Editing an antibody Fv against an archaeal RNA polymerase

The target was a small protein chain from an archaeal DNA-directed RNA polymerase, the enzyme that copies DNA into RNA. Its site was a patch of beta strands and adjoining loops, with acidic, basic and hydrophobic side chains close together. Every structure and binding effect described here was predicted by computer, and none was measured in a lab.

Target sequence: MEVKIINDEKSSLDIEIASVTLAEVLRVYANNAGAKVSVWKREHPTKNPILHIEADNAKKVLKDAIKNLEKEIDSAVTDFKKLK

Starting antibody Fv: VH: QVQLVQSGAEVKKPGSSVKVSCKASGGTDSIPRYSWVRQAPGQGLEWMGGIVPAFGVANYAQKFQGRVTITADESTSTAYMELSSLRSEDTAVYYCARGNHEYYGSRSLLGVWGQGTLVTVSS VL: AIRMTQSPSSVSASVGDRVTITCRASQGINNKLAWYQQKPGRAPKLLISTAGTLQSGVPSRFSGGGSGRGFTLTISSLQLEDFATYYCQQAYDAPITFGQGTKVEIK

The predicted pose of the binder on its target:
């Protein structure tokens, strides 16, 4: 899955993401990680979504969001292994 | 090629408000930012604020917080700046400018400018 | 807010001279620095983005350098059309801020 940074300012970050599902998951996790603004939009149905994050340190919020997502995935994998 | 056309010059009395429009034409599919920059006679450039219409996000310089409102209408490709409680110190040329990350690496880099709108505040 | 300080405030120069304008940021801004040219009665024109990227249609005698906190704009051989005021601008963080300007005047 390709992630491309297109607007890179300290408090304002735009990321092109090749998955609407991942954009929506990261939108939620960035909000939970303390983003002041977390939204995404596609310019056109045939184009990748662009995730827009505003925070005092937007990259840190995104990194925390990704870290927390990894924790949730690891927890889900553990739970699925309990299903026999 | 993007062009920005601003509304015409205005003469205002102290305490009143002014609303300047900025119509964009000839754009590409993108998510631009429209910024407002003013320049008092003989002075430098001063960023007032900007808006990314696609996200509905406006930001303002602290000096203008509470007196400036920046809005946009995507259906008409027009951005607006309204400055209230005008004082003589607000006499300036008001520019709108468009940033597009695809060509400049950041929406805060102002590649296209309107012609400017002179606002004169006098008794 | 990130303060941008230009020097000199003005320079008197002749056609053919090499002119260097400096711009310093109050904190690191990576390469998020632009240069604008403004002639009297005209809107500013973007010359250089990301510290050193020359915009389309801008003569090659213009060049930009620097990173972090210190930046330069150089005009290698000044032409008549280059007499103008030049502004630096950081695009690292809101609020967007400009240097105070450098006026390049004919000697």
């Amino acid at each position: 899955m390709e992630v491309k940074i297109i607007n890179d300012e300290k408090s304002s970050l735009d990321i092109e993401i090749a998955s609407v599902t991942l954009a929506e998951v990261l939108r939620v996790y960035a909000n939970n990680a303390g983003a002041k603004v977390s939204v995404w939009k596609r310019e056109h149905p045939t184009k990748n979504p662009i995730l827009h994050i505003e925070a005092d340190n937007a990259k840190k919020v995104l990194k925390d969001a990704i870290k927390n997502l990894e924790k949730e995935i690891d927890s889900a994998v553990t739970d699925f292994k309990k299903l026999k | 090629q993007v062009q920005l056309v601003q509304s015409g010059a205005e003469v205002k009395k102290p305490g009143s408000s002014v609303k300047v429009s900025c119509k964009a034409s000839g754009g590409t599919d993108s998510i631009p930012r429209y910024s407002w920059v003013r320049q008092a006679p003989g002075q430098g450039l001063e960023w007032m604020g900007g808006i990314v219409p696609a996200f509905g996000v406006a930001n303002y310089a602290q000096k203008f917080q509470g007196r400036v409102t920046i809005t946009a209408d995507e259906s008409t490709s027009t951005a607006y700046m309204e400055l209230s409680s005008l004082r003589s110190e607000d006499t300036a040329v008001y520019y709108c400018a468009r940033g597009n990350h695809e060509y400049y690496g950041s929406r805060s880099l102002l590649g296209v400018w309107g012609q400017g709108t002179l606002v004169t505040v006098s008794s | 807010a990130i303060r941008m300080t230009q020097s000199p405030s003005s320079v008197s120069a002749s056609v053919g001279d090499r002119v260097t304008i400096t711009c310093r940021a109050s904190q690191g801004i990576n390469n998020k620095l632009a240069w604008y040219q403004q002639k009297p009665g005209r809107a500013p024109k973007l010359l250089i983005s990301t510290a050193g990227t020359l915009q389309s249609g801008v003569p090659s005698r213009f060049s930009g350098g620097g990173s972090g906190r210190g930046f330069t704009l150089t005009i290698s051989s000044l032409q008549l059309e280059d007499f103008a005021t030049y502004y630096c601008q950081q695009a690292y963080d809101a609020p967007i801020t400009f240097g105070q300007g450098t006026k390049v005047e004919i000697k």

Residues are numbered sequentially along each chain, not by an antibody scheme. A script chose the edits, and each mutant was built on and compared with the incumbent, the best design up to that point. The first incumbent was the starting Fv, which could not be placed reliably on the target.

The first mutant had alanine in place of heavy-chain Phe55, in CDR-H2, and asparagine in place of heavy-chain Ser108, in CDR-H3. Its binding was examined, and the predicted result was a loss relative to the incumbent. Neither design had a trustworthy pose, so there were no contacts to explain this. Removing an aromatic ring and enlarging a small polar side chain could each have mattered. Both edits were dropped.

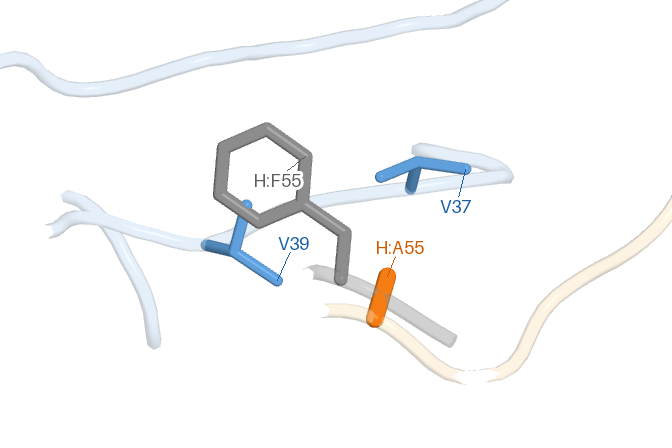
Alanine in place of heavy-chain Phe55 near target Val37 and Val39, with the old binder laid onto the new pose, the old side chain gray, the new one orange and target residues blue. The close-ups each come from a single predicted structure, whose polar contacts are dashed; some don't hold up in repeat predictions, and the text doesn't count them.

With histidine in place of heavy-chain Val57, in CDR-H2, plus asparagine in place of Ser106 and histidine in place of Arg107 in CDR-H3, the predicted verdict for binding was impairment. The pose again stayed uncertain. Trading arginine for histidine gives up reach and a dependable positive charge, but the blame could not be assigned to any single edit, and none was kept.

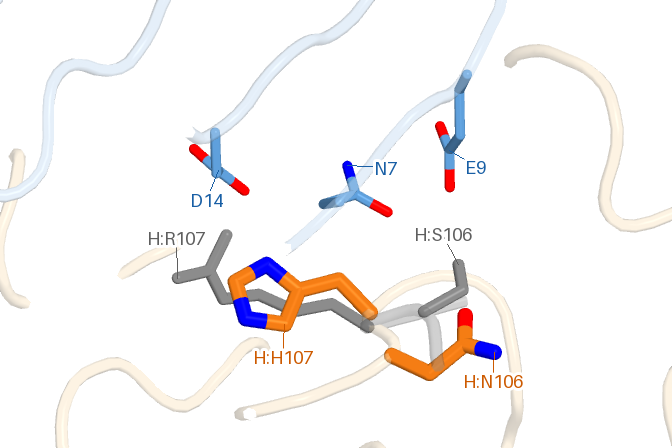
Histidine in place of heavy-chain Arg107 and asparagine in place of heavy-chain Ser106, with target Asn7, Glu9 and Asp14.

Introduced together, histidine in place of heavy-chain Gly105, in CDR-H3, and leucine in place of light-chain Ala94, in CDR-L3, were a predicted improvement for binding. A credible pose now emerged. Heavy-chain His105 made backbone-to-backbone hydrogen bonds with target Ile6 and Asp8, while light-chain Leu94 only grazed target Glu9 and Ser11. Since those bonds did not involve the histidine ring, replacing a flexible glycine may have helped by steadying the loop against the target's strand. The edits were not tested separately, and both went into the new incumbent.

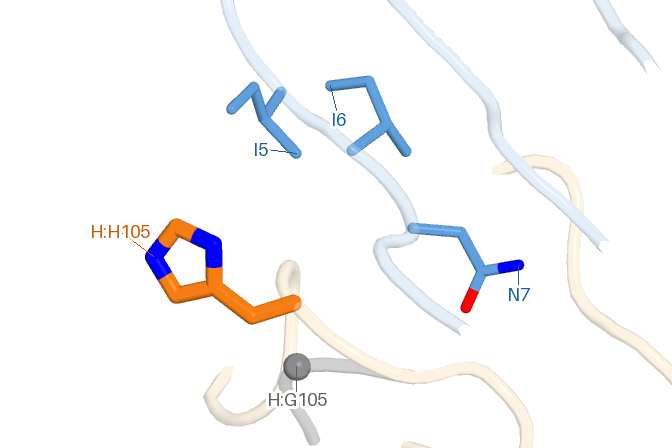
Histidine in place of heavy-chain Gly105, with target Ile5, Ile6 and Asn7.

For valine in place of light-chain Asp93, in CDR-L3, the computed result was a large loss of binding relative to the incumbent. The aspartate had rested against target Lys10 and hydrogen bonded to both the backbone and the side chain of target Ser11. With valine, the Fv no longer had a reliable pose. A hydrocarbon side chain cannot accept hydrogen bonds, so the edit probably removed an anchor on this target loop. Aspartate stayed.

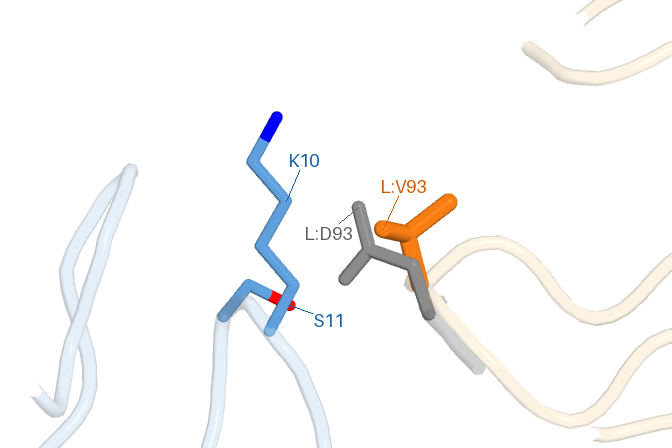
Valine in place of light-chain Asp93, with target Lys10 and Ser11.

When phenylalanine was put in place of heavy-chain Ile31, in CDR-H1, the predicted verdict was improved binding. Isoleucine had lain against target Glu43 and Ile50. Phenylalanine kept those contacts and also reached target Lys41. Lysine and glutamate have greasy stems beneath their charged tips, and a broad ring plausibly covered more of the surface they formed with Ile50. This single edit was carried forward.

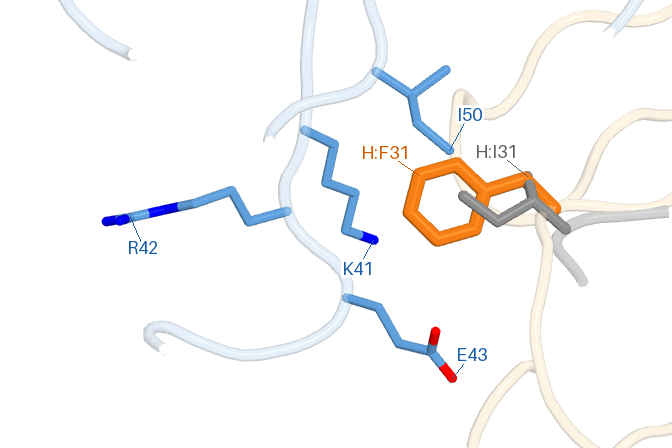
Phenylalanine in place of heavy-chain Ile31, with target Lys41, Arg42, Glu43 and Ile50.

The next mutant had three heavy-chain edits: asparagine in place of Ser30 in CDR-H1, and valine in place of His101 and asparagine in place of Ser106 in CDR-H3. Together they were a predicted improvement for binding. Ser30 had made no lasting contact, whereas Asn30 leaned on target Ile6 and hydrogen bonded through its backbone to target Glu43. Ser106 had brushed target Ile6, Asn7 and Glu9, whereas Asn106 hydrogen bonded to the backbone of target Asp8. Position 101 had no steady contact either way, and heavy-chain Phe55 lost its contact with target Ile50.

The extra reach of the two amides may have helped, although the credit belonged to the set. Asn106 had also appeared in an earlier mutant that fared worse, which shows how little a combined result says about one edit. All three edits joined the incumbent.

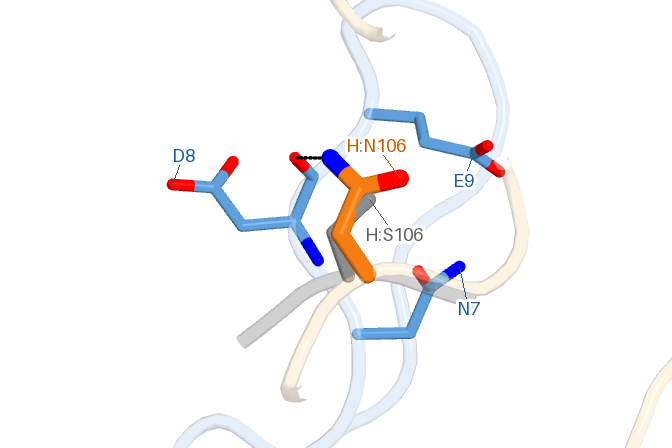
Asparagine in place of heavy-chain Ser106, with target Asn7, Asp8 and Glu9.

Binding was then examined with proline in place of heavy-chain Ala54 (CDR-H2), alanine in place of heavy-chain Gly111 (CDR-H3) and histidine in place of light-chain Gly52 (CDR-L2), and the prediction was a loss against the incumbent. The backbone of Ala54 had hydrogen bonded to target Lys41, which proline only skimmed. The other two positions had no steady target contact before or after. Heavy-chain Phe55 regained target Ile50, but heavy-chain Asn30 lost both Ile6 and its bond to Glu43, and heavy-chain Asp29 moved away from the like charge of Glu43. The loops seemed to have shifted, though the responsible edit was unclear. None was kept.

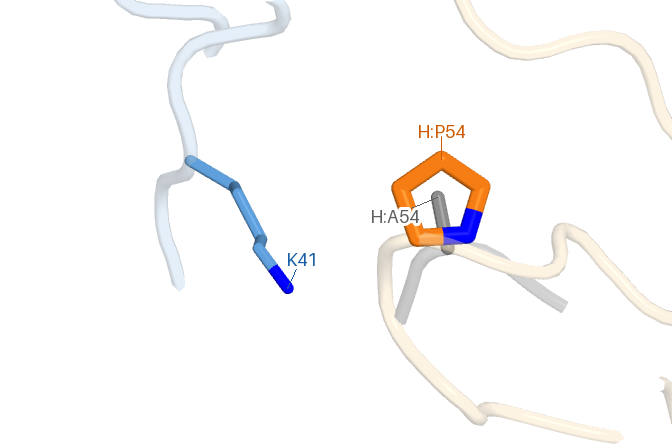
Proline in place of heavy-chain Ala54, with target Lys41.

With glycine in place of light-chain Asn30, in CDR-L1, the computed verdict was essentially no change in binding. Neither residue made steady contact with the target, which probably explains why the side chain was dispensable. The incumbent kept its asparagine.

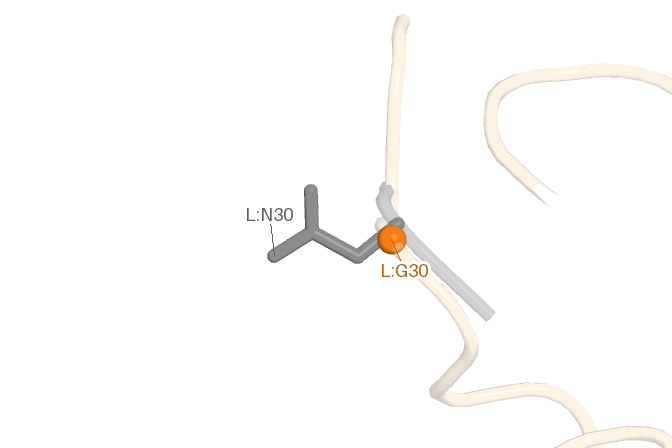
Glycine in place of light-chain Asn30, with no target residue near enough to be drawn.

Introduced into the incumbent, histidine in place of heavy-chain Ser108 was a severe predicted setback for binding. Serine had hydrogen bonded to target Glu9 through both its backbone and its hydroxyl, and the mutant had no dependable pose. A small hydroxyl lets the main chain sit close to a carboxylate, and a ring probably could not fit that arrangement. The earlier loss with asparagine here was consistent with this, though that mutant carried another edit too. Serine stayed.

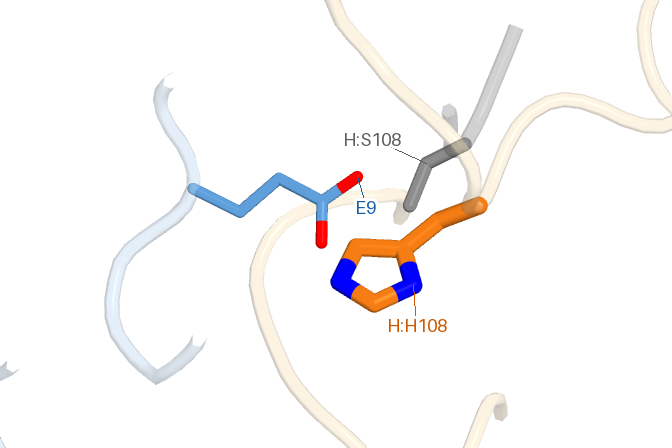
Histidine in place of heavy-chain Ser108, with target Glu9.

For a heavy-chain mutant with glutamate in place of Asp29 and asparagine in place of Arg33 in CDR-H1, plus isoleucine in place of Val57, the predicted result was a large loss of binding. In the incumbent, Asp29 sat near the like-charged target Glu43, Arg33 formed a salt bridge with target Glu9, and Val57 lightly touched target Val37, His52 and Glu54. The mutant could not be placed with confidence. Losing the salt bridge was a natural suspect, but a longer acid near Glu43 or extra bulk at 57 could also have hurt. All three were discarded.

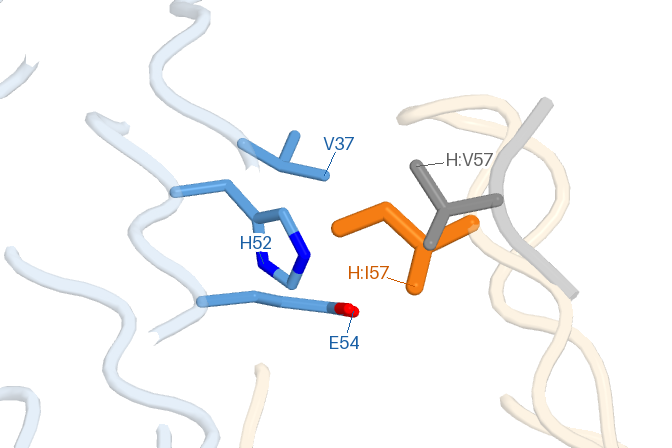
Isoleucine in place of heavy-chain Val57, with the mutant laid onto the earlier design's pose beside target Val37, His52 and Glu54.

When aspartate was put in place of heavy-chain Ala54, the modelled verdict for binding was about no change. The backbone hydrogen bond to target Lys41 survived, but the new acid made no salt bridge with that lysine. Heavy-chain Asn30 lost its backbone bond to target Glu43, suggesting that this bond was not essential. Alanine was retained.

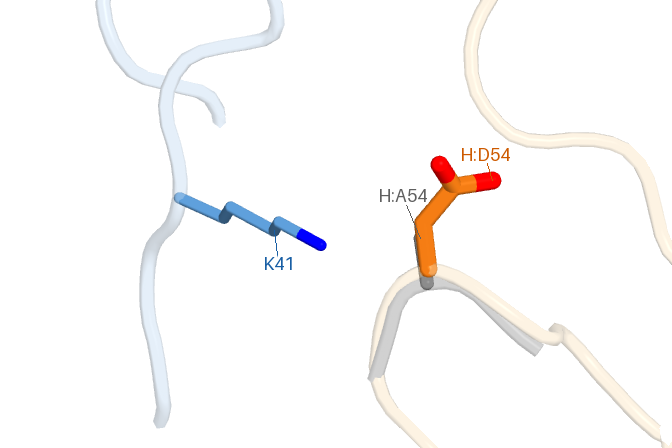
Aspartate in place of heavy-chain Ala54, with target Lys41.

On its own, alanine in place of heavy-chain Asn30 was a predicted setback for binding. Alanine touched target Glu43 but lost both the backbone bond to it and the contact with target Ile6. Heavy-chain Asp29 no longer sat near Glu43, yet that relief did not compensate. Since the aspartate mutant had shed the same hydrogen bond without clear cost, reaching Ile6 may have been asparagine's more useful role. It stayed.

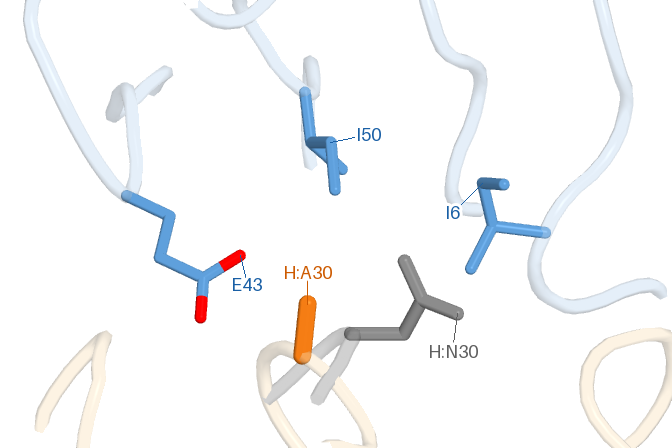
Alanine in place of heavy-chain Asn30, with target Ile6, Glu43 and Ile50.

Proline in place of heavy-chain Ala54 and alanine in place of heavy-chain Gly111 were then examined without the light-chain edit, and the predicted result was a loss of binding. This time proline kept the backbone bond to target Lys41, so breaking that bond could not explain both proline mutants. Position 111 still had no steady contact. Heavy-chain Phe55 regained target Ile50, but heavy-chain Asn30 lost its bond to Glu43, and the heavy-chain framework residue Glu74 lost its salt bridge with Lys41. Both edits restrict backbone freedom, and either might have distorted a loop. Neither was kept.

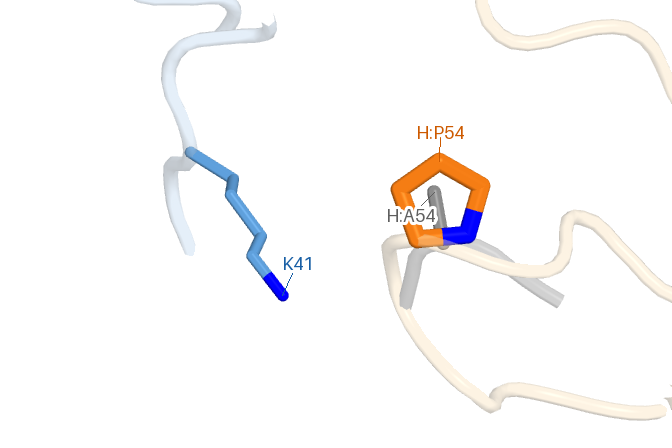
Proline in place of heavy-chain Ala54, shown beside target Lys41.

With glutamine in place of light-chain Asp93, the computed verdict was severely impaired binding. Glutamine still lay against target Lys10, but the hydrogen bonds to target Ser11 disappeared, as did the bond from heavy-chain Asn30 to Glu43. Taken with the valine result, this suggested that polarity alone was insufficient and that the Ser11 loop suited a short carboxylate. Aspartate stayed again.

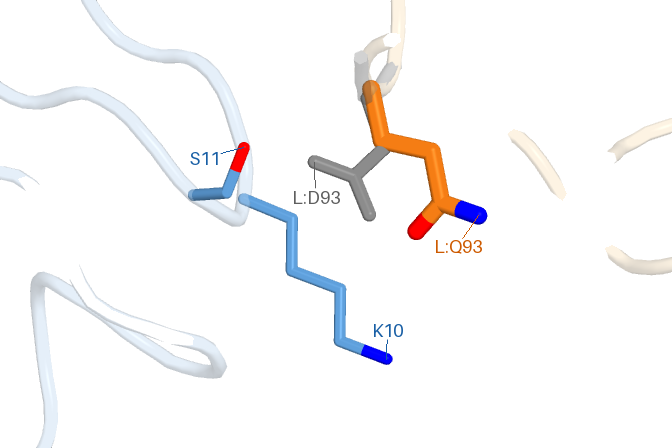
Glutamine in place of light-chain Asp93, with target Lys10 and Ser11.

Introduced alone, tyrosine in place of heavy-chain Val57 was a large predicted setback for binding. Where valine had only brushed target Val37, His52 and Glu54, tyrosine pressed against His52. However, heavy-chain Phe55 lost target Trp40, and heavy-chain Asn30 lost both Ile6 and its bond to Glu43. The big ring may have won its own contact by pushing its neighbors out of position. The edit was dropped.

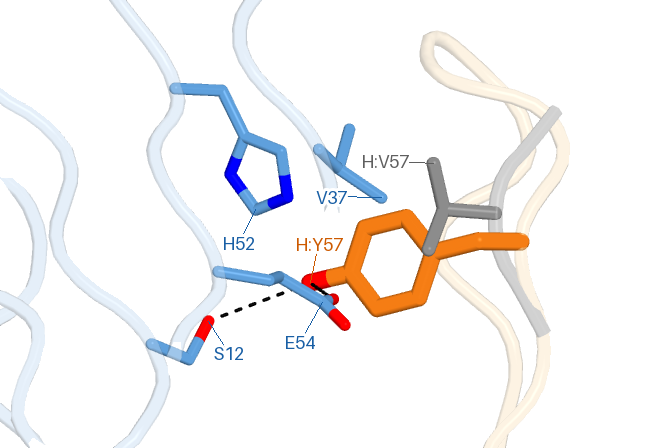
Tyrosine in place of heavy-chain Val57, with target Ser12, Val37, His52 and Glu54.

For asparagine in place of heavy-chain Val57, the predicted result was a loss of binding relative to the incumbent. Asparagine gained a hydrogen bond to target Glu54, but heavy-chain Phe55 came away from target Trp40 and Lys41, and heavy-chain Asn30 lost its bond to Glu43. Asparagine is close to valine in size, so bulk could not be the whole story at this position. More likely, valine's light touch let Phe55 seat properly, while both replacements disturbed it. Valine stayed.

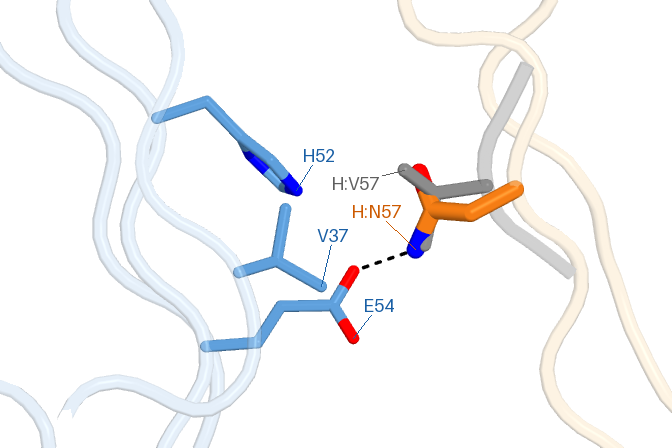
Asparagine in place of heavy-chain Val57, with target Val37, His52 and Glu54.

The best design overall was therefore the incumbent with heavy-chain Asn30, Phe31, Val101, His105 and Asn106 and light-chain Leu94. It was predicted to bind far better than the starting Fv, although its modelled interface was only moderately certain.

Final design: VH: QVQLVQSGAEVKKPGSSVKVSCKASGGTDNFPRYSWVRQAPGQGLEWMGGIVPAFGVANYAQKFQGRVTITADESTSTAYMELSSLRSEDTAVYYCARGNVEYYHNRSLLGVWGQGTLVTVSS VL: AIRMTQSPSSVSASVGDRVTITCRASQGINNKLAWYQQKPGRAPKLLISTAGTLQSGVPSRFSGGGSGRGFTLTISSLQLEDFATYYCQQAYDLPITFGQGTKVEIK

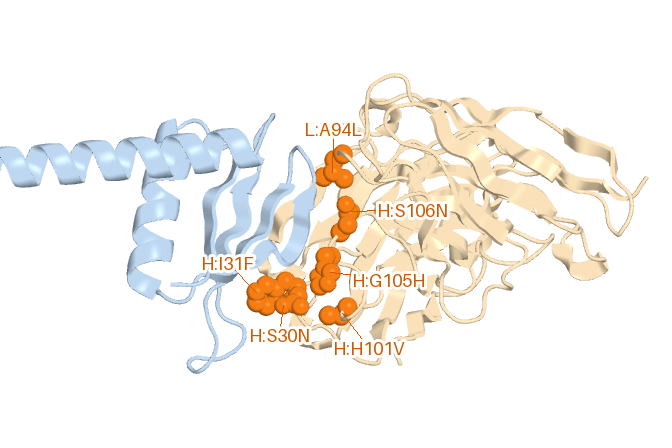
The whole final complex, with the target pale blue, the binder pale orange and the side chains that differ from the start shown as orange spheres.

Against this target, the predictions favored precise polar contacts along the stretch from Asn7 to Asp14. The best supported were a short acid at light-chain 93 for target Ser11 and a small hydroxyl at heavy-chain 108 for target Glu9. Positive side chains met the target's acids, with heavy-chain Arg33 at Glu9, heavy-chain Arg107 at Asp14 and light-chain Lys32 at Asp8. Heavy-chain Asn106 and light-chain Tyr92 bonded to the backbone of target Asp8 and Lys10, respectively. None of these supporting residues was tested alone.

On the neighboring surface, the predictions favored an aromatic ring at heavy-chain 31, covering target Lys41, Arg42, Glu43 and Ile50, and asparagine at heavy-chain 30, reaching target Ile6. Heavy-chain Phe55 lay across target Val39, Trp40, Lys41 and His52, flanked by polar links from heavy-chain Glu74 to Lys41 and heavy-chain Asn59 to Glu54, and valine was the preferred residue at heavy-chain 57. The predictions argued against replacing light-chain Asp93, enlarging heavy-chain Ser108, pairing heavy-chain Pro54 with Ala111, or gaining a contact at heavy-chain 57 at the expense of the packing around it.